Replacements in a minibinder against a nuclear transport factor 2 family protein

The starting design is a helical minibinder of 65 residues, modelled against a nuclear transport factor 2 family protein from Chitinophagaceae. Every structure and outcome here is a computed prediction, not a laboratory measurement.

Target: MRKLFTVALMATIIFSCKNAEEKKEVATDVTYPYSLEKPDNWDIGSKENTLLVMNAFKAFEDNKVEDCLSYFADTVKWRADYMDQTFVKDSLRTAITNLRNSMQAIQVKMADFESVISKDKKDEWVTLWYTEIVTDKTGKKDSLAMVSDIKVSKGKIVELNESIRHFPTKKL

Starting design: MSKVDFLIEVIERGDFGAMNPRAISVMLKRIALEASPEEIERLLDAFRRHPEFKHYQQQLERLLS

A model of the two together, with the target as the first chain:
């Protein structure tokens, strides 16, 4: 009866080919001229990944750099408007230490978050929406509206992508 | 603040920097599962005022159907 199962699979493929004339993504209204990532490839991810990422951010805020580092993998991609590098743990320690030492204080005001997992379960991300208030060594404060995408693998942070928006300056 | 209130705020400000497609699509799935009909209608009204976000509106509508 394994040959009947194969025939049933072939019939499914033929039916799918008929539907290919109408587009594979029946739910979309458009056909794009570029290869695009499908927006519906993602499901609700784990609360544990959200907690992991928030603990890393809180440790950095509290000036506990070694605790912060403990949440990161041995190799980490860090991308921002000022940085696009892959770090190993020792170079990551130096980068995070120097960044934190450049500040008198940092405060994170979390606006929202979401954890996602790809449908094939291979990719897990956490997105944080937050305001970051940095007090520099002279006591001057600056505020940034932040969106960060953080990739998690095997309970460690493996990628950090920061999108920075400055608050609008006053205009005439 | 609820996730609906958060998204409405982002939509009304036209804040494209906050619209991460991956995370917003999953947030819409969560909203479709958990939000009240009143919250969903408020979110749909916000989308209608902002046609630049039409593909997110369509995603939500598909999830609700």
């Amino acid at each position: 009866m394994r040959k009947l199962f194969t025939v049933a699979l072939m019939a499914t493929i033929i039916f799918s080919c008929k539907n290919a004339e109408e587009k594979k993504e029946v739910a979309t209204d458009v056909t794009y001229p570029y290869s695009l990532e499908k927006p519906d490839n993602w499901d609700i991810g784990s609360k544990e990944n959200t907690l992991l990422v928030m603990n890393a951010f809180k440790a950095f805020e509290d000036n506990k750099v070694e605790d912060c580092l403990s949440y990161f993998a041995d190799t980490v991609k860090w991308r921002a408007d000022y940085m696009d590098q892959t770090f190993v743990k020792d170079s990551l320690r130096t980068a995070i230490t120097n960044l934190r030492n450049s500040m008198q204080a940092i405060q994170v005001k979390m606006a929202d978050f979401e954890s996602v997992i790809s449908k094939d379960k291979k990719d897990e991300w956490v997105t944080l929406w937050y305001t970051e208030i940095v007090t520099d060594k002279t006591g001057k404060k600056d505020s940034l509206a932040m969106v960060s995408d953080i990739k998690v693998s095997k309970g460690k942070i493996v990628e950090l992508n920061e999108s920075i928006r400055h608050f609008p300056t006053k205009k005439l | 603040m609820s996730k609906v209130d958060f998204l409405i705020e982002v939509i009304e400000r036209g804040d494209f920097g906050a619209m991460n497609p991956r995370a917003i699509s999953v947030m819409l799935k969560r909203i479709a599962l958990e939000a009240s009909p009143e919250e969903i209608e408020r979110l749909l009204d916000a989308f209608r005022r902002h046609p630049e976000f039409k593909h997110y509106q369509q995603q939500l509508e598909r999830l609700l159907s």

The binder lies across the target's strands. Its Phe6, Ala23, Ile24 and Met27 gather around target Trp129, while its Arg22 and Val26 rest against target Trp42 and Val116. Binder Lys3, Arg22, Lys29 and Arg30 pair with acidic target side chains, and binder Asp15 pairs with target Arg165. Each step makes replacements in the incumbent, the best design so far, and is judged against it.

Step 1. Problem: What is the likely effect of G17K? Solution: Likely a gain in binding. In a binder loop, Gly17 only grazes target Val147, whereas lysine lies against target Arg165. The added packing may outweigh the charge repulsion, although the pose also shifts and brings binder Arg13 near that arginine. G17K is carried forward.

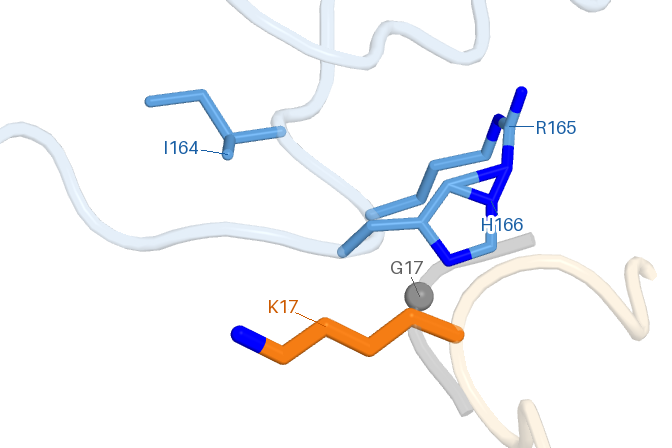
G17K beside target Ile164, Arg165 and His166, with the old side chain gray, the new one orange and target residues blue. Dashes in these pictures mark polar contacts in a single prediction; the discussion ignores those that don't recur across predictions.

Step 2. Problem: Classify predicted binding after P21E as increased, decreased or unchanged. Solution: Increased. Neither residue at this helix 2 position holds a target contact. The binder resettles and its Arg13 leaves target Arg165, so relief of repulsion may contribute. P21E joins the incumbent.

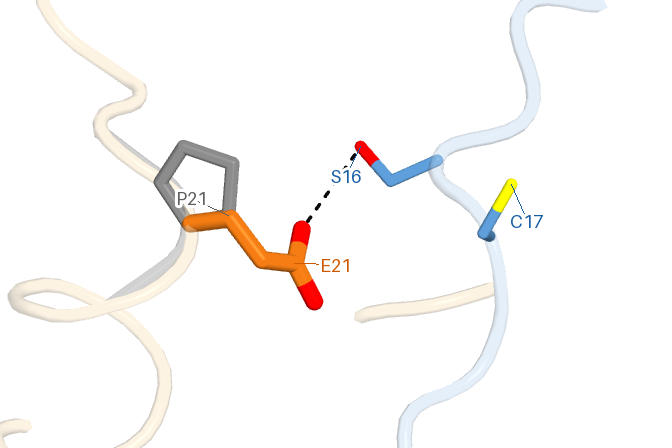
P21E with target Ser16 and Cys17, the old binder laid onto the new pose.

Step 3. Problem: After F16M, is the binder expected to bind more or less avidly? Solution: Less avidly, it seems. Loop residue Phe16 brushes target Leu4, while methionine finds no lasting partner. Binder Arg13 also returns toward target Arg165, a possible cost. The incumbent stays.

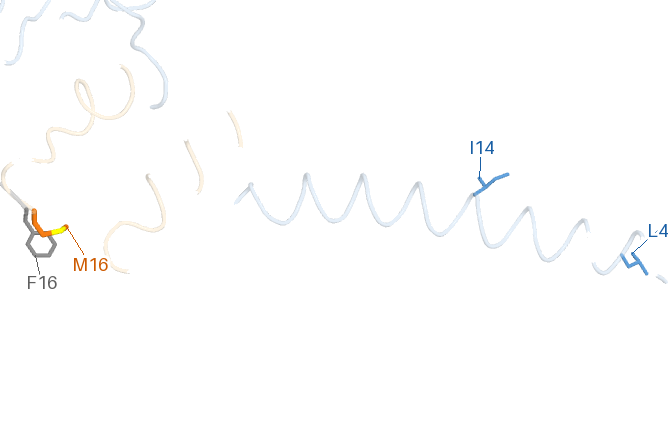
F16M with target Leu4 and Ile14.

Step 4. Problem: Is the M27Y variant predicted to bind worse than the incumbent? Solution: Yes, far worse, and it is dropped. Like Met27, tyrosine in helix 2 touches target Trp129, and it adds packing and a hydrogen bond with target Asp112. But binder Lys3 loses its links to target Glu114 and the Phe113 backbone, and binder Lys17 leaves target Arg165. The large ring probably pushes the binder out of position.

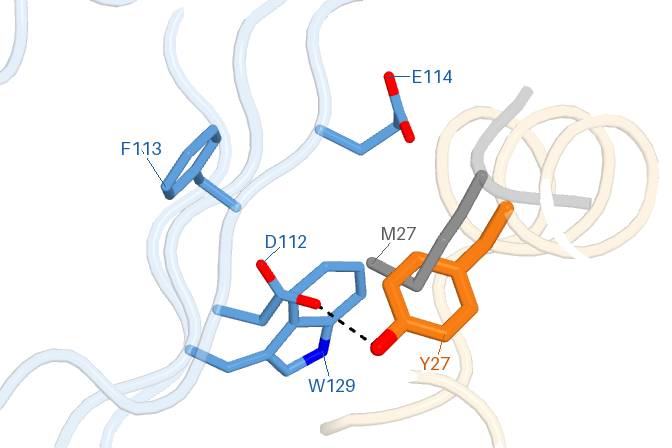
M27Y among target Asp112, Phe113, Glu114 and Trp129.

Step 5. Problem: Would you keep E52D or drop it? Solution: Either way; predicted binding hardly moves. Both acids sit in a binder loop without a stable target contact, so shortening the side chain appears to matter little. Glu52 remains.

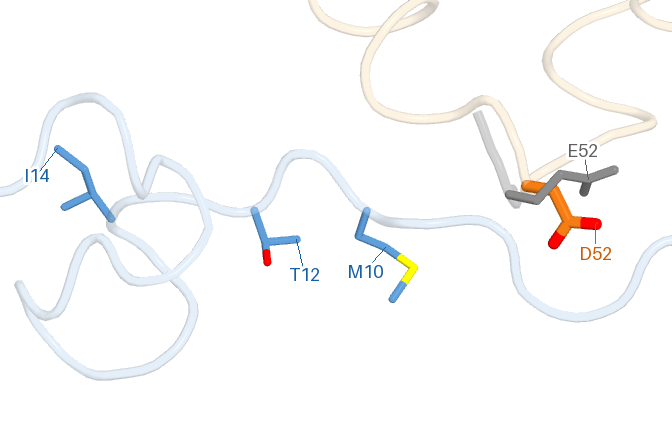
E52D with target Met10, Thr12 and Ile14.

Step 6. Problem: What is the likely effect of M27H? Solution: Likely no real change in binding. Histidine preserves methionine's packing on target Trp129 and hydrogen-bonds to target Asp112 and Glu114, but binder Lys3 loses its salt bridge to Glu114. Gains and losses may cancel, with this smaller ring fitting more easily than tyrosine. Met27 remains.

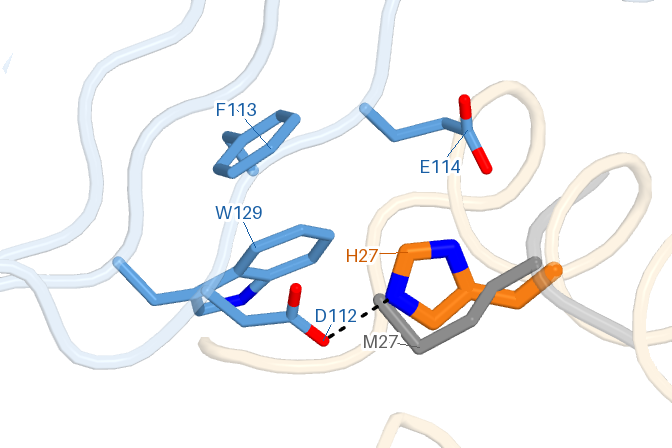
M27H among target Asp112, Phe113, Glu114 and Trp129.

Step 7. Problem: Classify predicted binding after A35S as increased, decreased or unchanged. Solution: Increased. The pose moves, but neither alanine nor serine in this binder loop engages the target, so contacts do not explain the gain. A35S is carried forward.

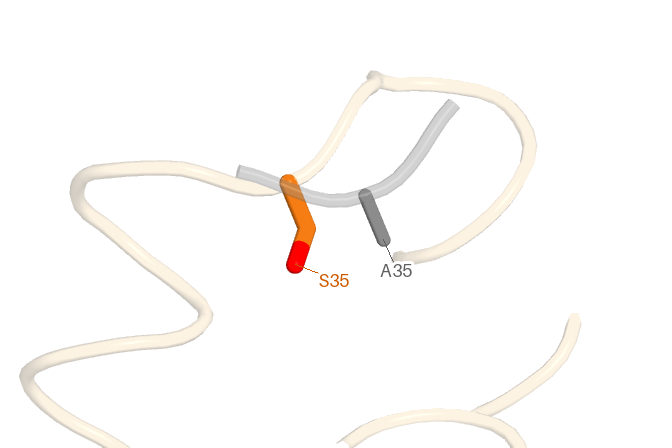
A35S, with no target residue near enough to draw.

Step 8. Problem: After Y56L, is the binder expected to bind more or less avidly? Solution: Much less avidly, it seems. Neither side chain in helix 4 has a regular target partner. Tyrosine might support the binder's own fold, but the interface offers no explanation. Tyr56 stays.

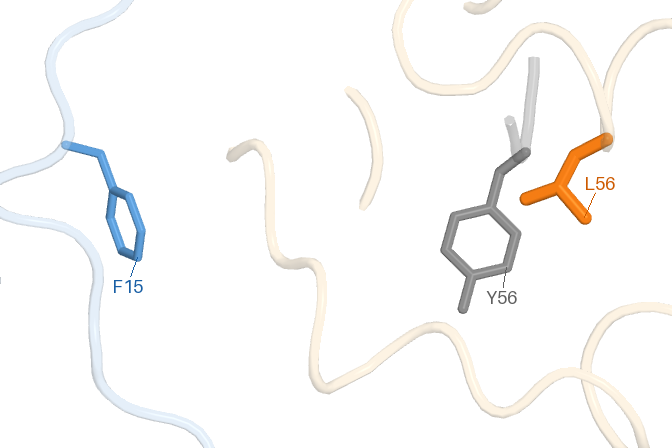
Y56L with target Phe15.

Step 9. Problem: Is the Q58R variant predicted to bind worse than the incumbent? Solution: No, it is about equivalent. Arginine adds a positive charge to helix 4 but, like glutamine, forms no persistent target contact. The incumbent is unchanged.

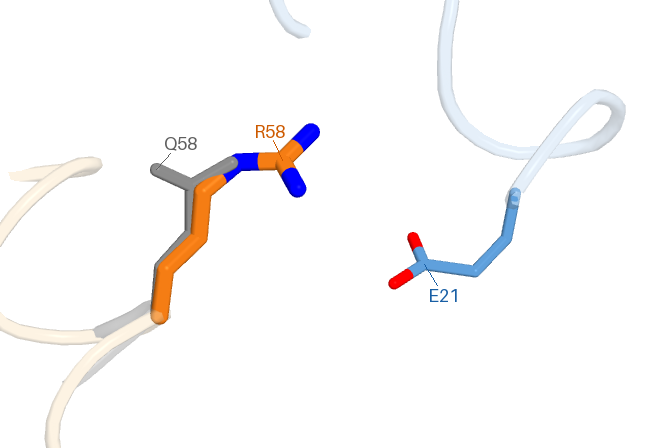
Q58R with target Glu21, the old binder laid onto the new pose.

Step 10. Problem: Would you keep F6D or drop it? Solution: Drop it; predicted binding suffers greatly. From helix 1, Phe6 covers target Ala111, Asp112 and Trp129, and with aspartate the binder has no reliable placement. Trading a nonpolar ring for a negative charge beside target Asp112 plausibly both removes packing and adds repulsion.

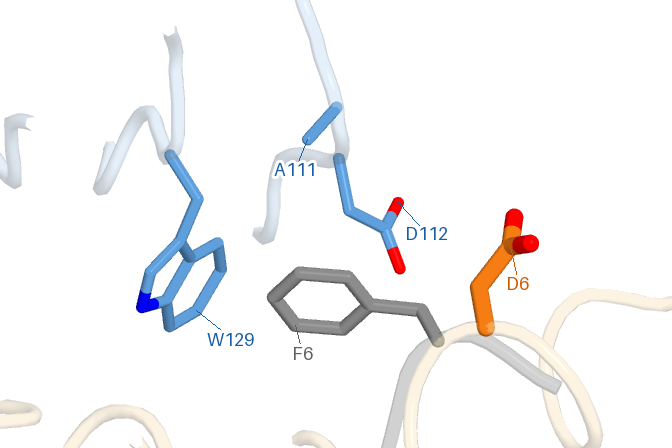
F6D near target Ala111, Asp112 and Trp129, the variant laid onto the earlier pose.

Step 11. Problem: What is the likely effect of A23Q? Solution: Likely a large loss in binding. Ala23 in helix 2 nestles against target Thr127 and Trp129, whereas the glutamine variant cannot be placed with confidence. The space probably suits a methyl group and little more. Ala23 stays.

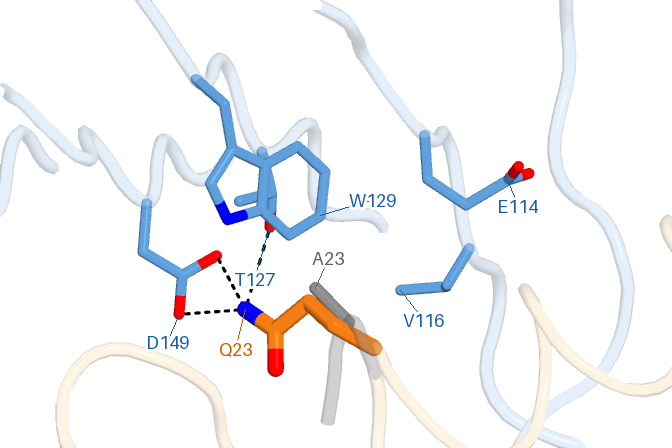
A23Q among target Glu114, Val116, Thr127, Trp129 and Asp149.

Step 12. Problem: Classify predicted binding after K17E, S25V and Q59N together as increased, decreased or unchanged. Solution: Decreased. Lys17 leans on target Arg165, but glutamate here only skims it and nearby residues. Binder Ala18 also loses its packing on that arginine, while binder Arg13 approaches it. Positions 25 and 59 hold no target contact before or after. No single replacement can be blamed, and none is kept.

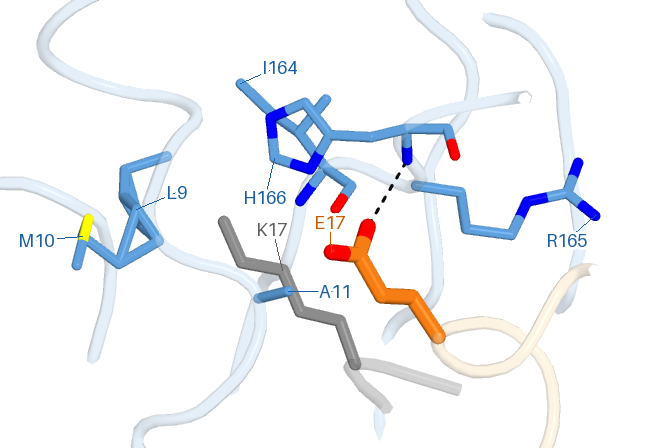
K17E with target Ile164, Arg165, His166 and other nearby residues.

Step 13. Problem: After Q58K, is the binder expected to bind more or less avidly? Solution: Less avidly, it seems. Lysine, like glutamine, has no settled target contact from helix 4. Since arginine was tolerated, charge alone is an unlikely cause, and the loss is unexplained. Gln58 stays.

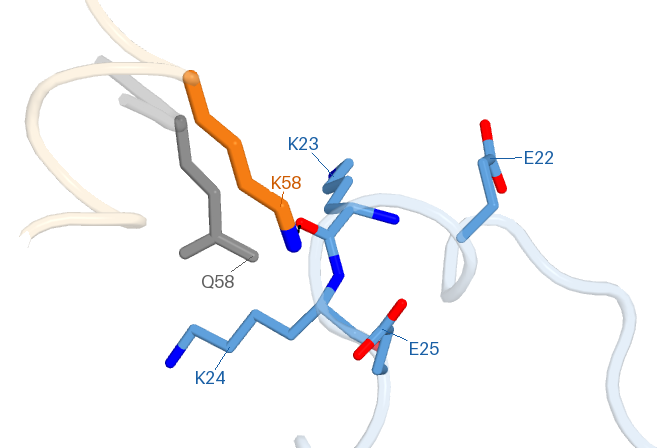
Q58K with target Glu22, Lys23, Lys24 and Glu25.

Step 14. Problem: Is the variant with F16H, K17E and A32K predicted to bind worse than the incumbent? Solution: No, it is better. Glu17 retains lysine's packing on target Arg165, adds packing on target His166, and hydrogen-bonds to that histidine's side chain and backbone. Binder Arg13 and Asp15 reach target Phe167, though binder Ala18 leaves Arg165. Positions 16 and 32 make no sustained target contact either way. An acid suits this basic loop, but K17E was also in step 12, so credit belongs to the combination. All three are carried forward.

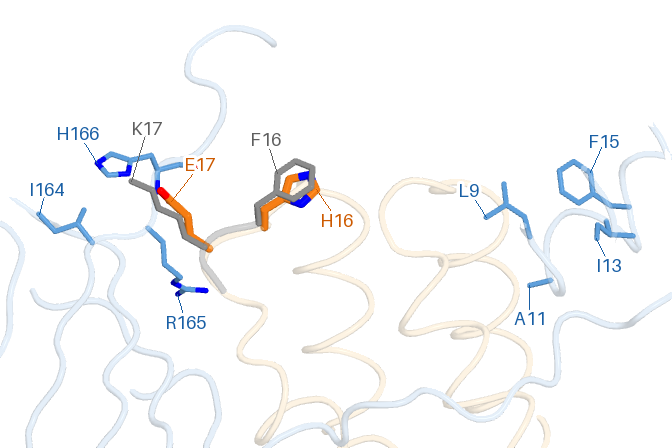
K17E and F16H with target Phe15, Ile164, Arg165, His166 and other nearby residues.

Step 15. Problem: Would you keep or drop the combination of D15N, E21S and A23E? Solution: Drop it; predicted binding falls sharply. No dependable pose emerges. Asparagine lacks the charge that pairs binder Asp15 with target Arg165, and glutamate may crowd the space Ala23 fills at target Thr127 and Trp129. Binder Glu21 has no direct partner to lose. The three effects cannot be separated.

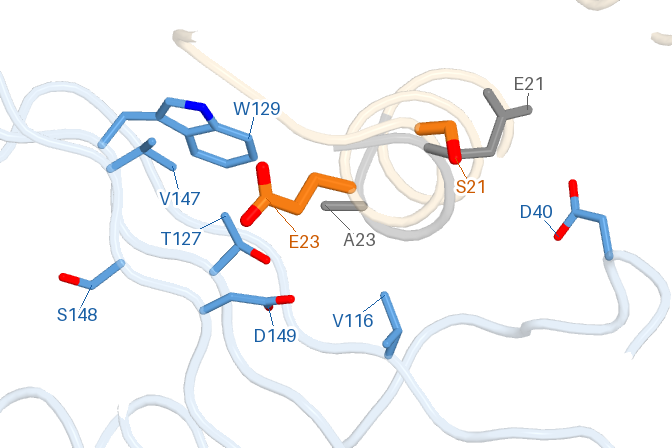
A23E and E21S with target residues including Thr127, Trp129 and Asp149, the variant laid onto the earlier pose.

Step 16. Problem: What is the likely effect of L7I, E17G and K32A together? Solution: Likely a large loss in binding. Glycine gives up Glu17's hydrogen bonds to target His166, and binder Arg13 and Asp15 leave target Phe167. Positions 7 and 32 show no steady target contact in either form. Weaker loop contact is a plausible cause, though not an isolated one. The incumbent stays.

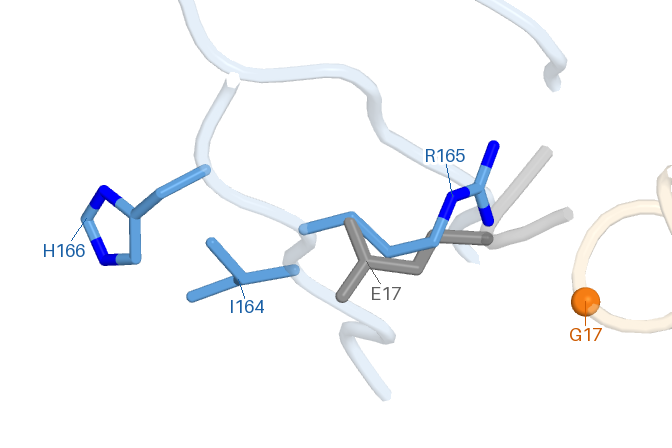
E17G beside target Ile164, Arg165 and His166.

Step 17. Problem: Classify predicted binding after E17G, H55F and Q58R as increased, decreased or unchanged. Solution: Decreased. The contacts with target His166 and Phe167 vanish again, and binder Arg13 nears target Arg165. Positions 55 and 58 in helix 4 remain without firm partners. The repeated loss casts suspicion on E17G without proving it responsible. All three are dropped.

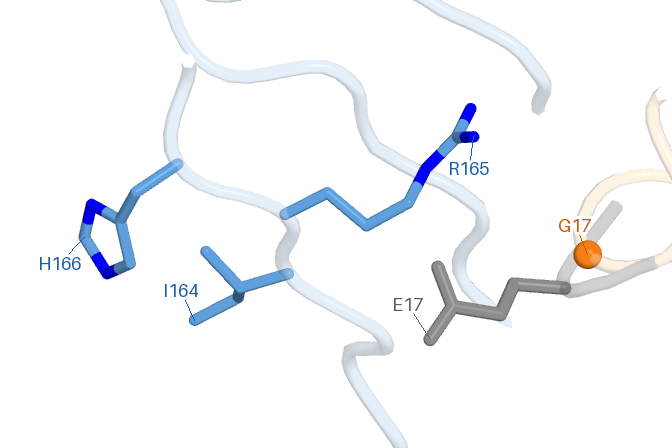
E17G with target Ile164, Arg165 and His166.

Step 18. Problem: After E17P, A23G and H55Q, is the binder expected to bind more or less avidly? Solution: Much less avidly, it seems. Proline touches target Arg165 but cannot reproduce glutamate's hydrogen bonds, and the contacts with target Phe167 go too. Without alanine's methyl group, Gly23 only brushes target Thr127 and Trp129. Gln55 gains a faint touch on target Tyr32. Both weakened patches may contribute, and the incumbent stays.

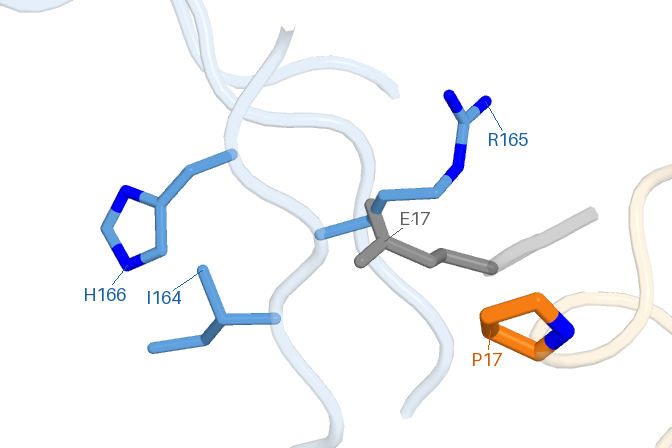
E17P beside target Ile164, Arg165 and His166.

Step 19. Problem: Is the Q59N variant predicted to bind worse than the incumbent? Solution: No, it is about equivalent. Neither amide in helix 4 keeps hold of the target, which fits the lack of effect. Gln59 remains.

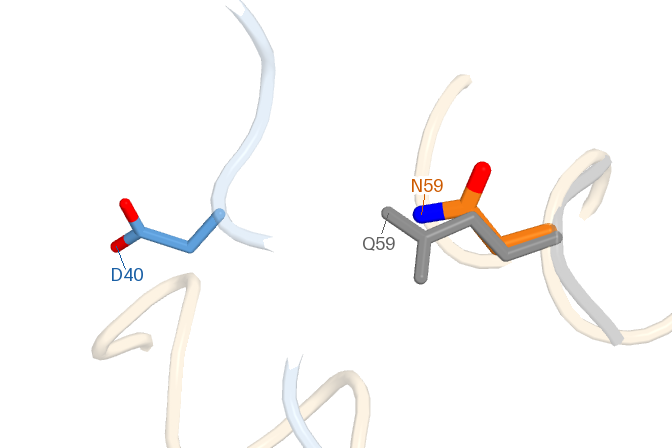
Q59N with target Asp40.

The best design comes from step 14 and differs from the start by F16H, G17E, P21E, A32K and A35S. Its interface is modelled with confidence, and it is predicted to bind far better than the start.

Final design: MSKVDFLIEVIERGDHEAMNERAISVMLKRIKLESSPEEIERLLDAFRRHPEFKHYQQQLERLLS

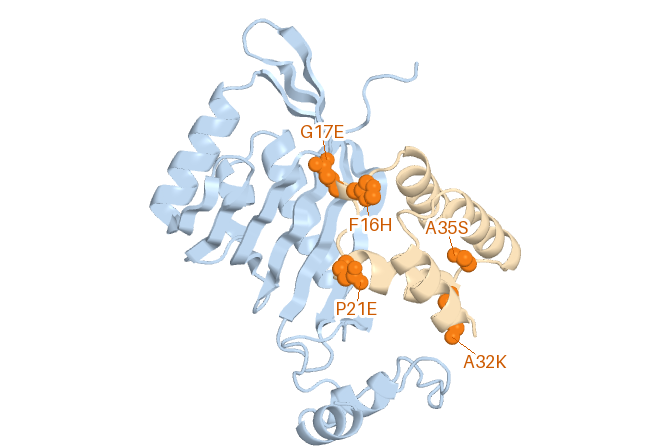
The final complex, with the target pale blue, the binder pale orange and side chains that differ from the start as orange spheres.

For this target, the predictions favor close nonpolar packing around its Trp129: an aromatic ring at binder position 6, alanine at 23, and methionine at 27, where histidine is also tolerated. Binder Ile24, Val26 and the salt bridges from Lys3, Arg22, Lys29 and Arg30 to the target's acids support the modelled interface, though none was varied. At the target's Arg165 to Phe167 loop, the favored arrangement is binder Asp15 with a hydrogen-bonding Glu17, in the company of His16 and Lys32. Away from the interface, the predictions favor Glu21, Ser35 and Tyr56 for less clear reasons. They disfavor aspartate at 6, tyrosine at 27, leucine at 56, lysine at 58 and glutamine at 23. On the weaker evidence of combined replacements, they also disfavor glycine or glutamate at 23 and glycine or proline at 17.